The target is an AsnC family transcriptional regulator from Paracoccaceae.

Target sequence: MRAVFVQFRCTPGRTYEVADAIYDREVVSELYSTSGEYDLLAKVYIPEEEDVGRFLSDRLFDIPGIVRTLTTMTFRAF

Starting antibody Fv, numbered sequentially along each chain: VH: QVQLQQSGTELVMPGASVKMSCKASGYTSTQVNYHWVKQRPGQGLEWIGSIDLGTGDTSHNEKFKGKATLTVDESSSTAYMQLSSLTSEDSAVYFCSRSYLLVRVLRYWGQGTSVTVSS VL: DIVLTQSPAILSVSPGERVSFSCRASQNIGNNLHWYQQRTNESPRLIIKYVTTLLSGIPSRFSGSGSGTDFTLSINSVESEDIADYYCQQGESLPLTFGGGTKLELK

Modelled complex:
């Protein structure tokens, strides 16, 4: 398992509905509401063999109310 | 699937305290809230409060501050509620429920703990 | 506190009839309104979240609508297994609150 971070910008007024849908996909270990250009920050554990872009697209990005995303890859924890 | 198992029926004297438990089984995350809900016989549902499993932070319905004390044991995924200074008004079924941390949808429910305060 | 008013208190219907449950909020709660079914001597069960989203395993005869302050749960053809109390609940602000419930019974 490797960790990646995904930020979600949501349709105004739908952030918590989107958060609930994200939780239900059962792929997110941690989810936070945030300020700034994005509304949600998720920590996602992905199997080492999986393509990150395909894994996220197949499981998260079809949720209604997501406007855009930003995925941050990680290499080493300090 | 997540299942919530609550402790058994309590028959208690007025003025006593009772502590009940709610244990989750199946896959469990620490990013959850446990909620407690009161239902008197033939009555509706009343939210008592909630506790964050990971931090122990609580929120209470003001009506139940001082009556209900909420705690958790994170390592066992178990939530507890203690009711103090029991009166006949406290005779009810008490449900635990679990929600995801950022949302307030009561998704999973325990079977309820019946408390009867004899007078 | 946000008050949820459910009406009517009791719905008496024949099997196969369409039935609607009303829930009115004392202030705007957007779509943060959820529906629960409680059969006699059972725990509440979440059936609809965020007004319209059916939970897995809930029959398609159940549906929800509304927004803001006025919300409706509908069953388009009542079956005997649907006999229960139905509660709405708001998640917009603490304390969480439930409506007083509507009892569905057969004629």
């Amino acid at each position: 398992m490797r960790a990646v971070f995904v930020q979600f910008r949501c349709t105004p007024g739908r952030t918590y509905e989107v958060a609930d849908a994200i939780y239900d996909r059962e792929v997110v270990s941690e989810l936070y509401s945030t300020s700034g250009e994005y509304d949600l920050l998720a920590k996602v554990y992905i199997p080492e063999e999986e393509d990150v872009g395909r894994f996220l697209s197949d499981r998260l990005f079809d949720i209604p109310g997501i406007v855009r995303t930003l995925t941050t890859m990680t290499f080493r924890a300090f | 699937q997540v299942q919530l198992q609550q402790s058994g029926t309590e028959l208690v004297m007025p003025g006593a305290s009772v502590k009940m438990s709610c244990k989750a089984s199946g896959y469990t995350s620490t990013q959850v809230n446990y909620h407690w809900v009161k239902q008197r016989p033939g009555q509706g549902l009343e939210w008592i409060g909630s506790i964050d499993l990971g931090t122990g932070d609580t929120s209470h319905n003001e009506k139940f501050k001082g009556k209900a004390t909420l705690t958790v044991d994170e390592s066992s995924s178990t939530a507890y509620m203690q009711l103090s200074s029991l009166t006949s008004e406290d005779s009810a079924v008490y449900f635990c429920s679990r929600s995801y941390l950022l949302v307030r949808v009561l998704r999973y429910w325990g079977q309820g703990t019946s408390v009867t305060v004899s007078s | 506190d946000i008050v949820l008013t459910q009406s009517p208190a009791i719905l008496s219907v024949s099997p196969g009839e369409r039935v609607s449950f009303s829930c009115r909020a004392s202030q705007n709660i957007g779509n943060n309104l959820h529906w629960y079914q409680q059969r006699t001597n059972e725990s509440p069960r979440l059936i609809i979240k965020y007004v319209t989203t059916l939970l897995s395993g809930i029959p398609s005869r159940f549906s929800g609508s509304g927004s803001g302050t006025d919300f409706t749960l509908s069953i388009n053809s009542v079956e005997s297994e649907d006999i229960a109390d139905y509660y709405c609940q708001q998640g917009e602000s603490l304390p969480l609150t439930f409506g007083g419930g509507t009892k569905l019974e057969l004629k």

All structures and binding outcomes here were computed, not measured.

## Trial 1

Heavy Y100R, L101T and V103I in CDR-H3 were combined with light T52S in CDR-L2. Heavy Y100 had packed against target Y23 and hydrogen-bonded to target D24. Heavy L101 had grazed target Y23, heavy V103 had rested on target D20, and light T52 had made no steady contact.

With these mutations, predicted affinity fell, and the starting design remained the baseline. No reliable pose emerged to explain the loss.

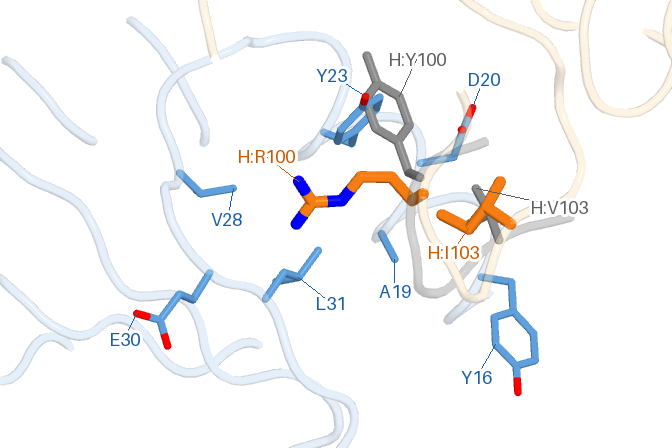
Heavy Y100R and V103I near target D20 and Y23, with old side chains gray, new ones orange and target residues blue. These views use one predicted model apiece and draw its polar contacts as dashes; the discussion ignores those that don't recur across predictions.

## Trial 2

Heavy Y100K and L101T replaced the tyrosine touching target Y23 and D24 and its loosely engaged neighbor.

The pair was predicted to be roughly neutral for binding and was not kept. Heavy K100 still lay against target Y23, now joined by heavy V103, while heavy T101 only brushed it. Target D24 lost both its hydrogen bond and its salt bridge to heavy R107, perhaps offsetting the extra packing.

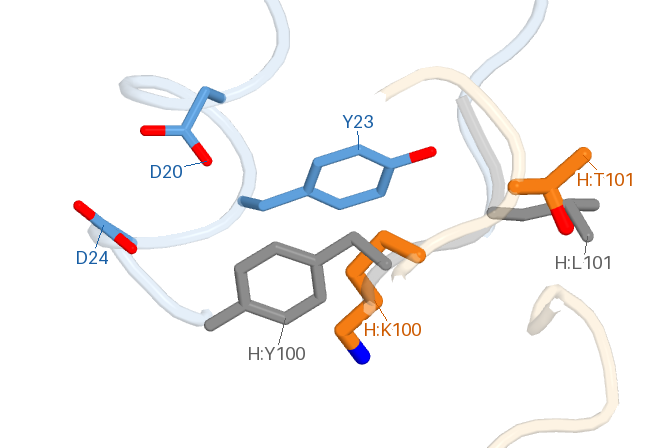
Heavy Y100K and L101T beside target D20, Y23 and D24.

## Trial 3

Heavy Y100K and L101T returned with heavy R107E and light N32A. Heavy R107, in CDR-H3, had paired with target D24, whereas light N32, in CDR-L1, had no stable partner.

Binding would probably be about the same with this set, so the baseline stood. Heavy K100 now formed salt bridges with target D20 and D24, but heavy E107 put a negative charge near target D24. Attraction and repulsion may have cancelled.

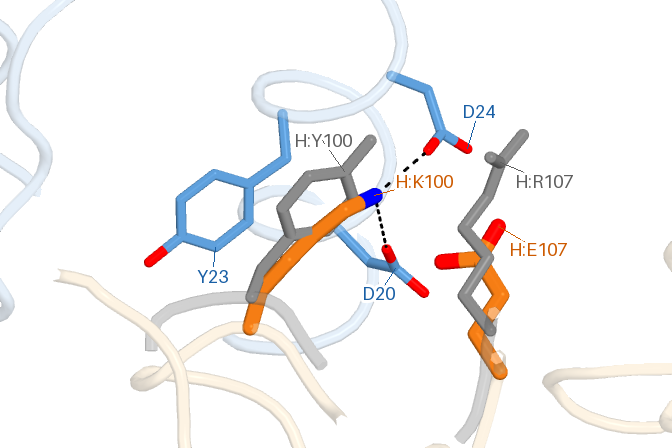
Heavy Y100K and R107E with target D20, Y23 and D24.

## Trial 4

Heavy Y100K was made alone, exchanging the ring that met target Y23 and D24 for a flexible cation.

Modelled affinity dropped below the baseline, and the antibody could not be placed with confidence. Since trial 2 differed only by heavy L101T, that threonine apparently helped when the lysine was present, although its faint contact did not explain how.

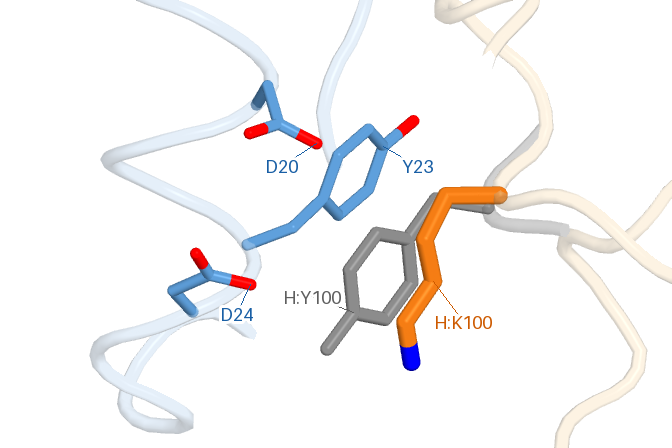
Heavy Y100K near target D20, Y23 and D24.

## Trial 5

Heavy Y100R alone put arginine at the same contact with target Y23 and D24.

The mutation was predicted to be detrimental and was discarded. There was no dependable pose to inspect, but a positive charge near the target's aspartates was evidently not enough to replace the tyrosine.

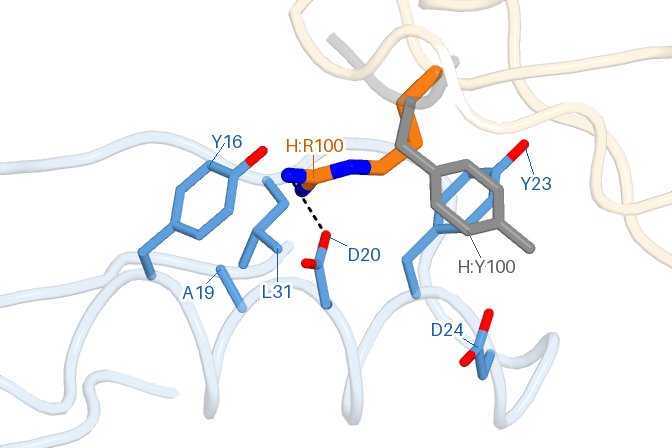
Heavy Y100R with target residues including D20, Y23 and D24.

## Trial 6

Heavy L101T was paired with light Y50F, which removed the hydroxyl from a CDR-L2 ring lying against target E17 and D20. Heavy L101 had only skimmed target Y23.

Binding would probably be improved, and this design became the baseline. Light F50 kept the old contacts and added target Y16, while heavy V103 gained target A19 and Y23. The less polar ring may have let the loops settle closer to the target helix, though heavy T101, still peripheral, could also have contributed.

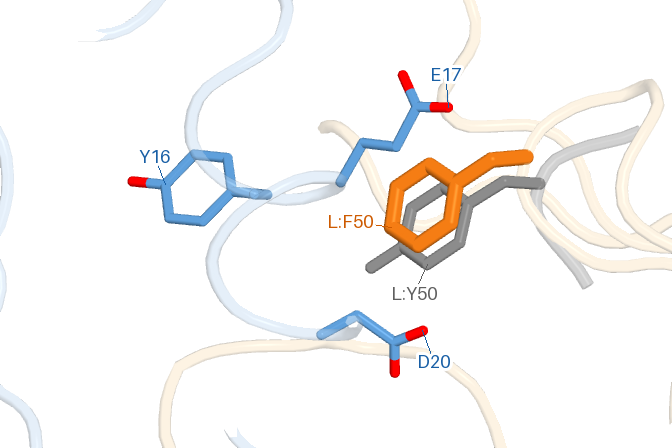
Light Y50F beside target Y16, E17 and D20.

## Trial 7

Heavy Q31M changed a CDR-H1 glutamine that had touched target E30 and hydrogen-bonded to the backbone of target L31.

Through this one mutation, predicted affinity rose, and it was carried forward. The methionine gave up the hydrogen bond but spread across target Y23, V28, S29 and E30. A flexible, nonpolar side chain seemed to suit this surface between helix and strand better than an amide.

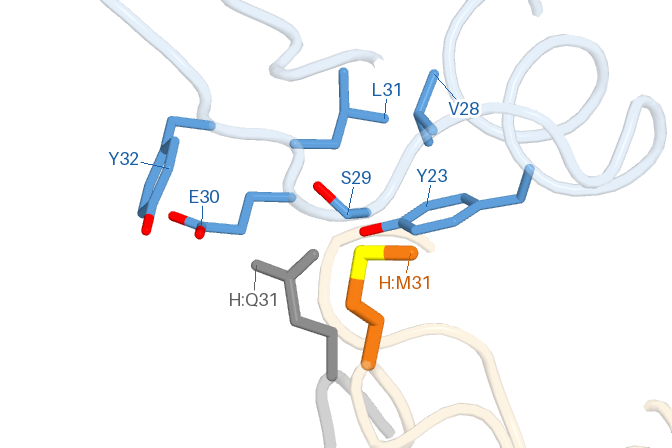
Heavy Q31M among target Y23, V28, S29, E30 and L31.

## Trial 8

Heavy Y100R, L102V and R107K came with light F50N. Heavy L102, in CDR-H3, had packed against target Y23, L31 and Y32, its backbone hydrogen-bonded to the first. Heavy Y100 had touched target Y23 and D24, heavy R107 by now bridged target D20 and D24, and light F50 covered target Y16, E17 and D20.

The set was predicted to be severely detrimental and was dropped. No credible pose remained. Shrinking two hydrophobic contacts plausibly compounded the cost already seen for heavy Y100R.

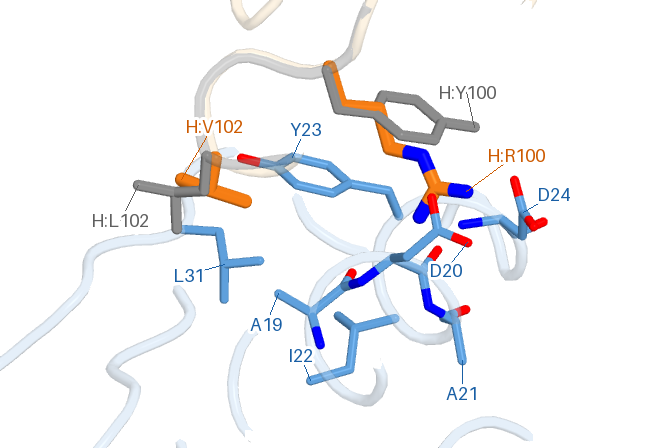
Heavy Y100R and L102V, overlaid on the earlier design's pose, near target Y23, D24 and L31.

## Trial 9

Heavy L102I reshaped the side chain facing target Y23, L31 and Y32. It came with heavy N33A in CDR-H1, light G30Y in CDR-L1 and light E92Q in CDR-L3, all at positions without steady contacts.

Binding would probably be strengthened, and all four entered the baseline. Heavy I102 kept the backbone hydrogen bond and packed against target A19, Y23, L31 and S33. Light Y30 reached target G13, light Q92 grazed target Y16, and heavy A33 stayed uninvolved. Broader packing or one less negative charge near an acidic site could have helped, but the effects were not separable.

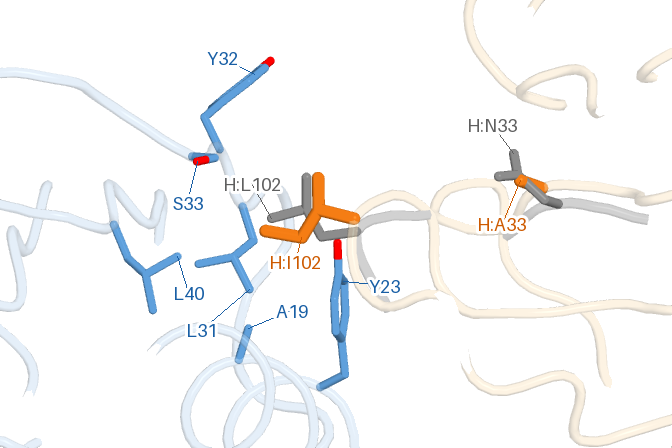
Heavy L102I and N33A with target A19, Y23, L31 and S33.

## Trial 10

Heavy M31Q and I102L reverted two residues packed around target Y23. Alongside them, heavy R107E reversed the charge paired with target D20 and D24, and light Q92K altered a marginal contact with target Y16.

Computed affinity fell steeply, leaving the baseline unchanged. The pose was uncertain, but losing the methionine probably hurt. Heavy E107 also lacked the nearby lysine that may have compensated for it in trial 3.

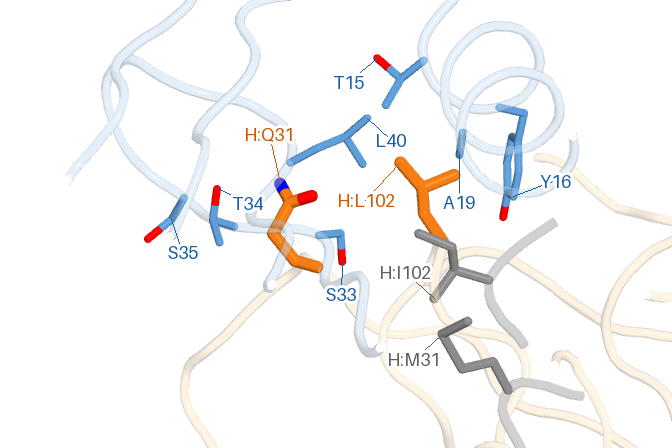
Heavy I102L and M31Q with target Y16, A19, S33 and L40.

## Trial 11

Heavy V103K replaced the valine resting on target A19, D20 and Y23, and light F50H replaced the ring over target Y16, E17 and D20.

Together they were predicted to be highly detrimental, and neither was kept. The model found no convincing placement. Despite the neighboring acids, these positions may have needed snug nonpolar packing, though either mutation could have dominated the loss.

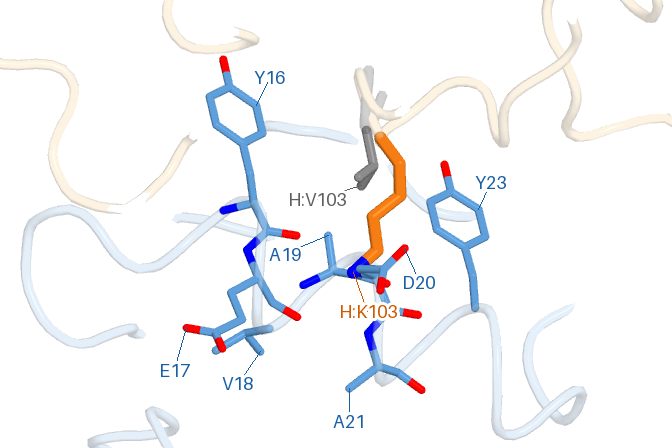
Heavy V103K, superposed on the earlier design's pose, beside target A19, D20 and Y23.

## Trial 12

Heavy R107D substituted a short acid for the arginine bridging target D20 and D24. Light N32T changed an asparagine that had come to lie against target Y16.

Binding would probably be compromised, so the baseline held. Light T32 preserved its contact, whereas heavy D107 no longer engaged the target. The missing salt bridges were therefore the likelier cause.

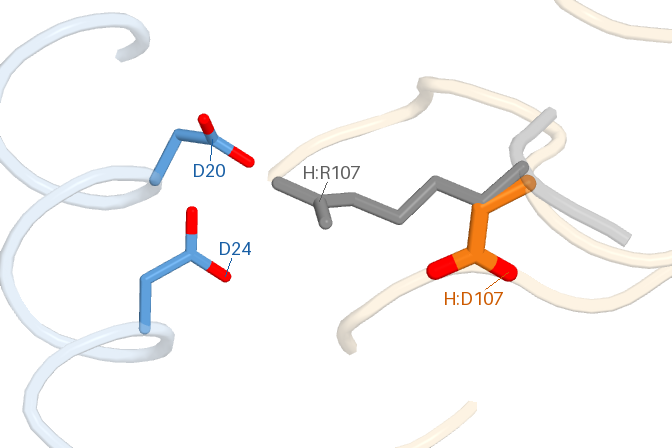
Heavy R107D with target D20 and D24.

## Trial 13

Heavy M31Q and Y100R were combined with light N32D and F50Y. Heavy M31 had spanned target Y23 and V28 through E30, and heavy Y100 had met target Y23 and D24. Both light residues had touched target Y16, the phenylalanine also covering target E17 and D20.

Predicted affinity dropped sharply, and the variant was set aside without a trustworthy pose. It undid mutations from two earlier gains, repeated an unfavorable arginine and added an acid near an acidic helix, so several penalties may have accumulated.

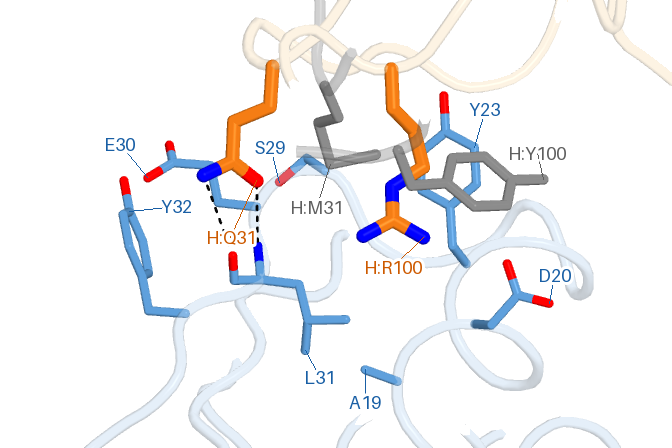
Heavy M31Q and Y100R near target D20, Y23, S29 and E30.

## Trial 14

Heavy Y100K and R104L in CDR-H3 came with light N31W in CDR-L1 and L96I in CDR-L3. Heavy Y100 had contacted target Y23 and D24, and heavy R104 had brushed target Y16. Light N31 had hydrogen-bonded to target E17, while light L96 had no lasting contact.

The combination was predicted to be beneficial and became the baseline. Heavy K100 lay along target D20 and Y23, hydrogen-bonded to the former's backbone, and took over the salt bridges to target D20 and D24 from heavy R107. Light W31 traded the old hydrogen bond for packing against target G13 and R14. Neither heavy L104 nor light I96 made steady contact. Because the lysine had brought no gain earlier, any benefit from it probably depended on the surrounding mutations.

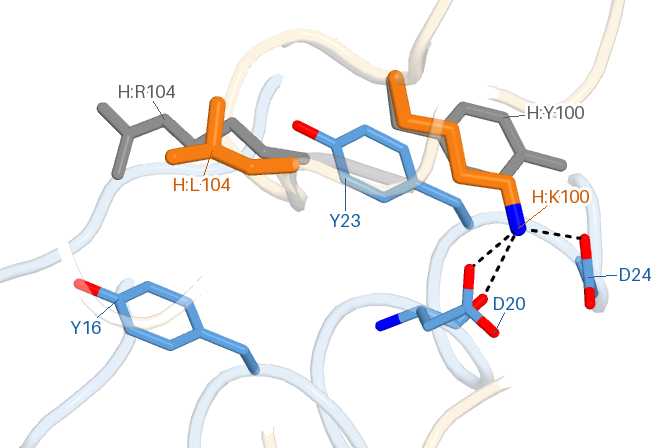
Heavy Y100K and R104L with target Y16, D20, Y23 and D24.

## Trial 15

Heavy K100V removed the lysine engaging target D20, Y23 and D24, and light K49S removed a framework lysine paired with target D20.

Binding would probably be badly compromised, and the pair was rejected. No pose was reliable, but neither short, neutral replacement could form a salt bridge, which likely left the target's aspartates without partners.

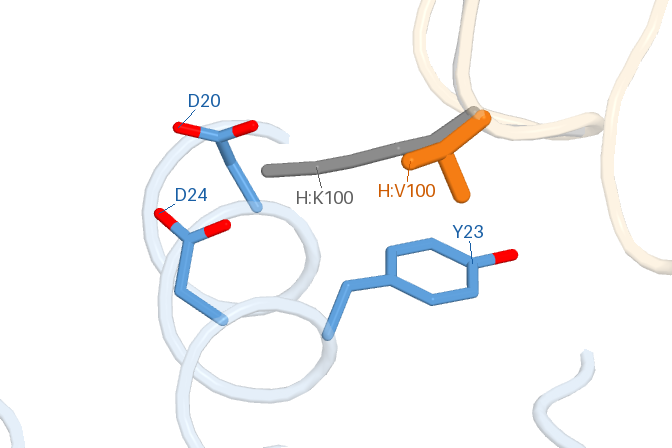
Heavy K100V, placed on the earlier design's pose, near target D20, Y23 and D24.

## What the target wants

The best design came from trial 14 and was predicted to bind far better than the start, with a confidently modelled interface. It carried heavy Q31M, N33A, Y100K, L101T, L102I and R104L, and light G30Y, N31W, Y50F, E92Q and L96I.

Final sequence: VH: QVQLQQSGTELVMPGASVKMSCKASGYTSTMVAYHWVKQRPGQGLEWIGSIDLGTGDTSHNEKFKGKATLTVDESSSTAYMQLSSLTSEDSAVYFCSRSKTIVLVLRYWGQGTSVTVSS VL: DIVLTQSPAILSVSPGERVSFSCRASQNIYWNLHWYQQRTNESPRLIIKFVTTLLSGIPSRFSGSGSGTDFTLSINSVESEDIADYYCQQGQSLPITFGGGTKLELK

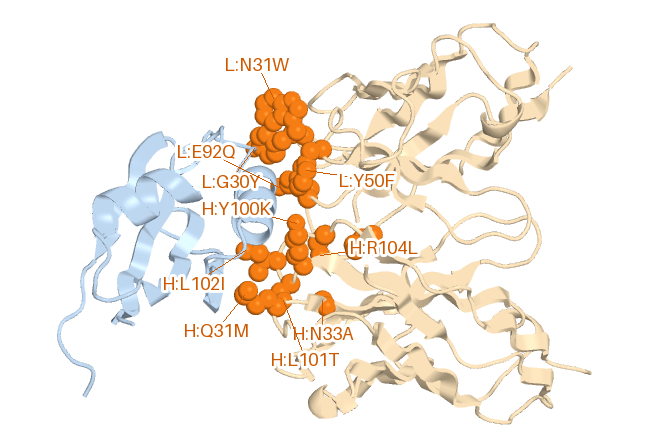
The final complex, with the target pale blue, the antibody pale orange and side chains changed from the start as orange spheres.

The predictions favored nonpolar packing around target Y23, supplied by methionine at heavy 31, isoleucine at heavy 102 and valine at heavy 103. They also favored designs with aromatic light-chain residues: F50 against the target helix, and Y30 and W31 against the loop at target G13. Only heavy Q31M improved a baseline on its own; the other gains came in groups.

Target D20 and D24 appeared to need well-placed positive partners, namely light K49 together with heavy R107 or, in the final setting, heavy K100. Charge alone was insufficient, since every design with arginine at heavy 100 fared worse, as did lysine there by itself. The predictions also argued against combinations that stripped away those salt bridges, put an acid at heavy 107 without a compensating lysine, or made heavy 103 and light 50 more polar.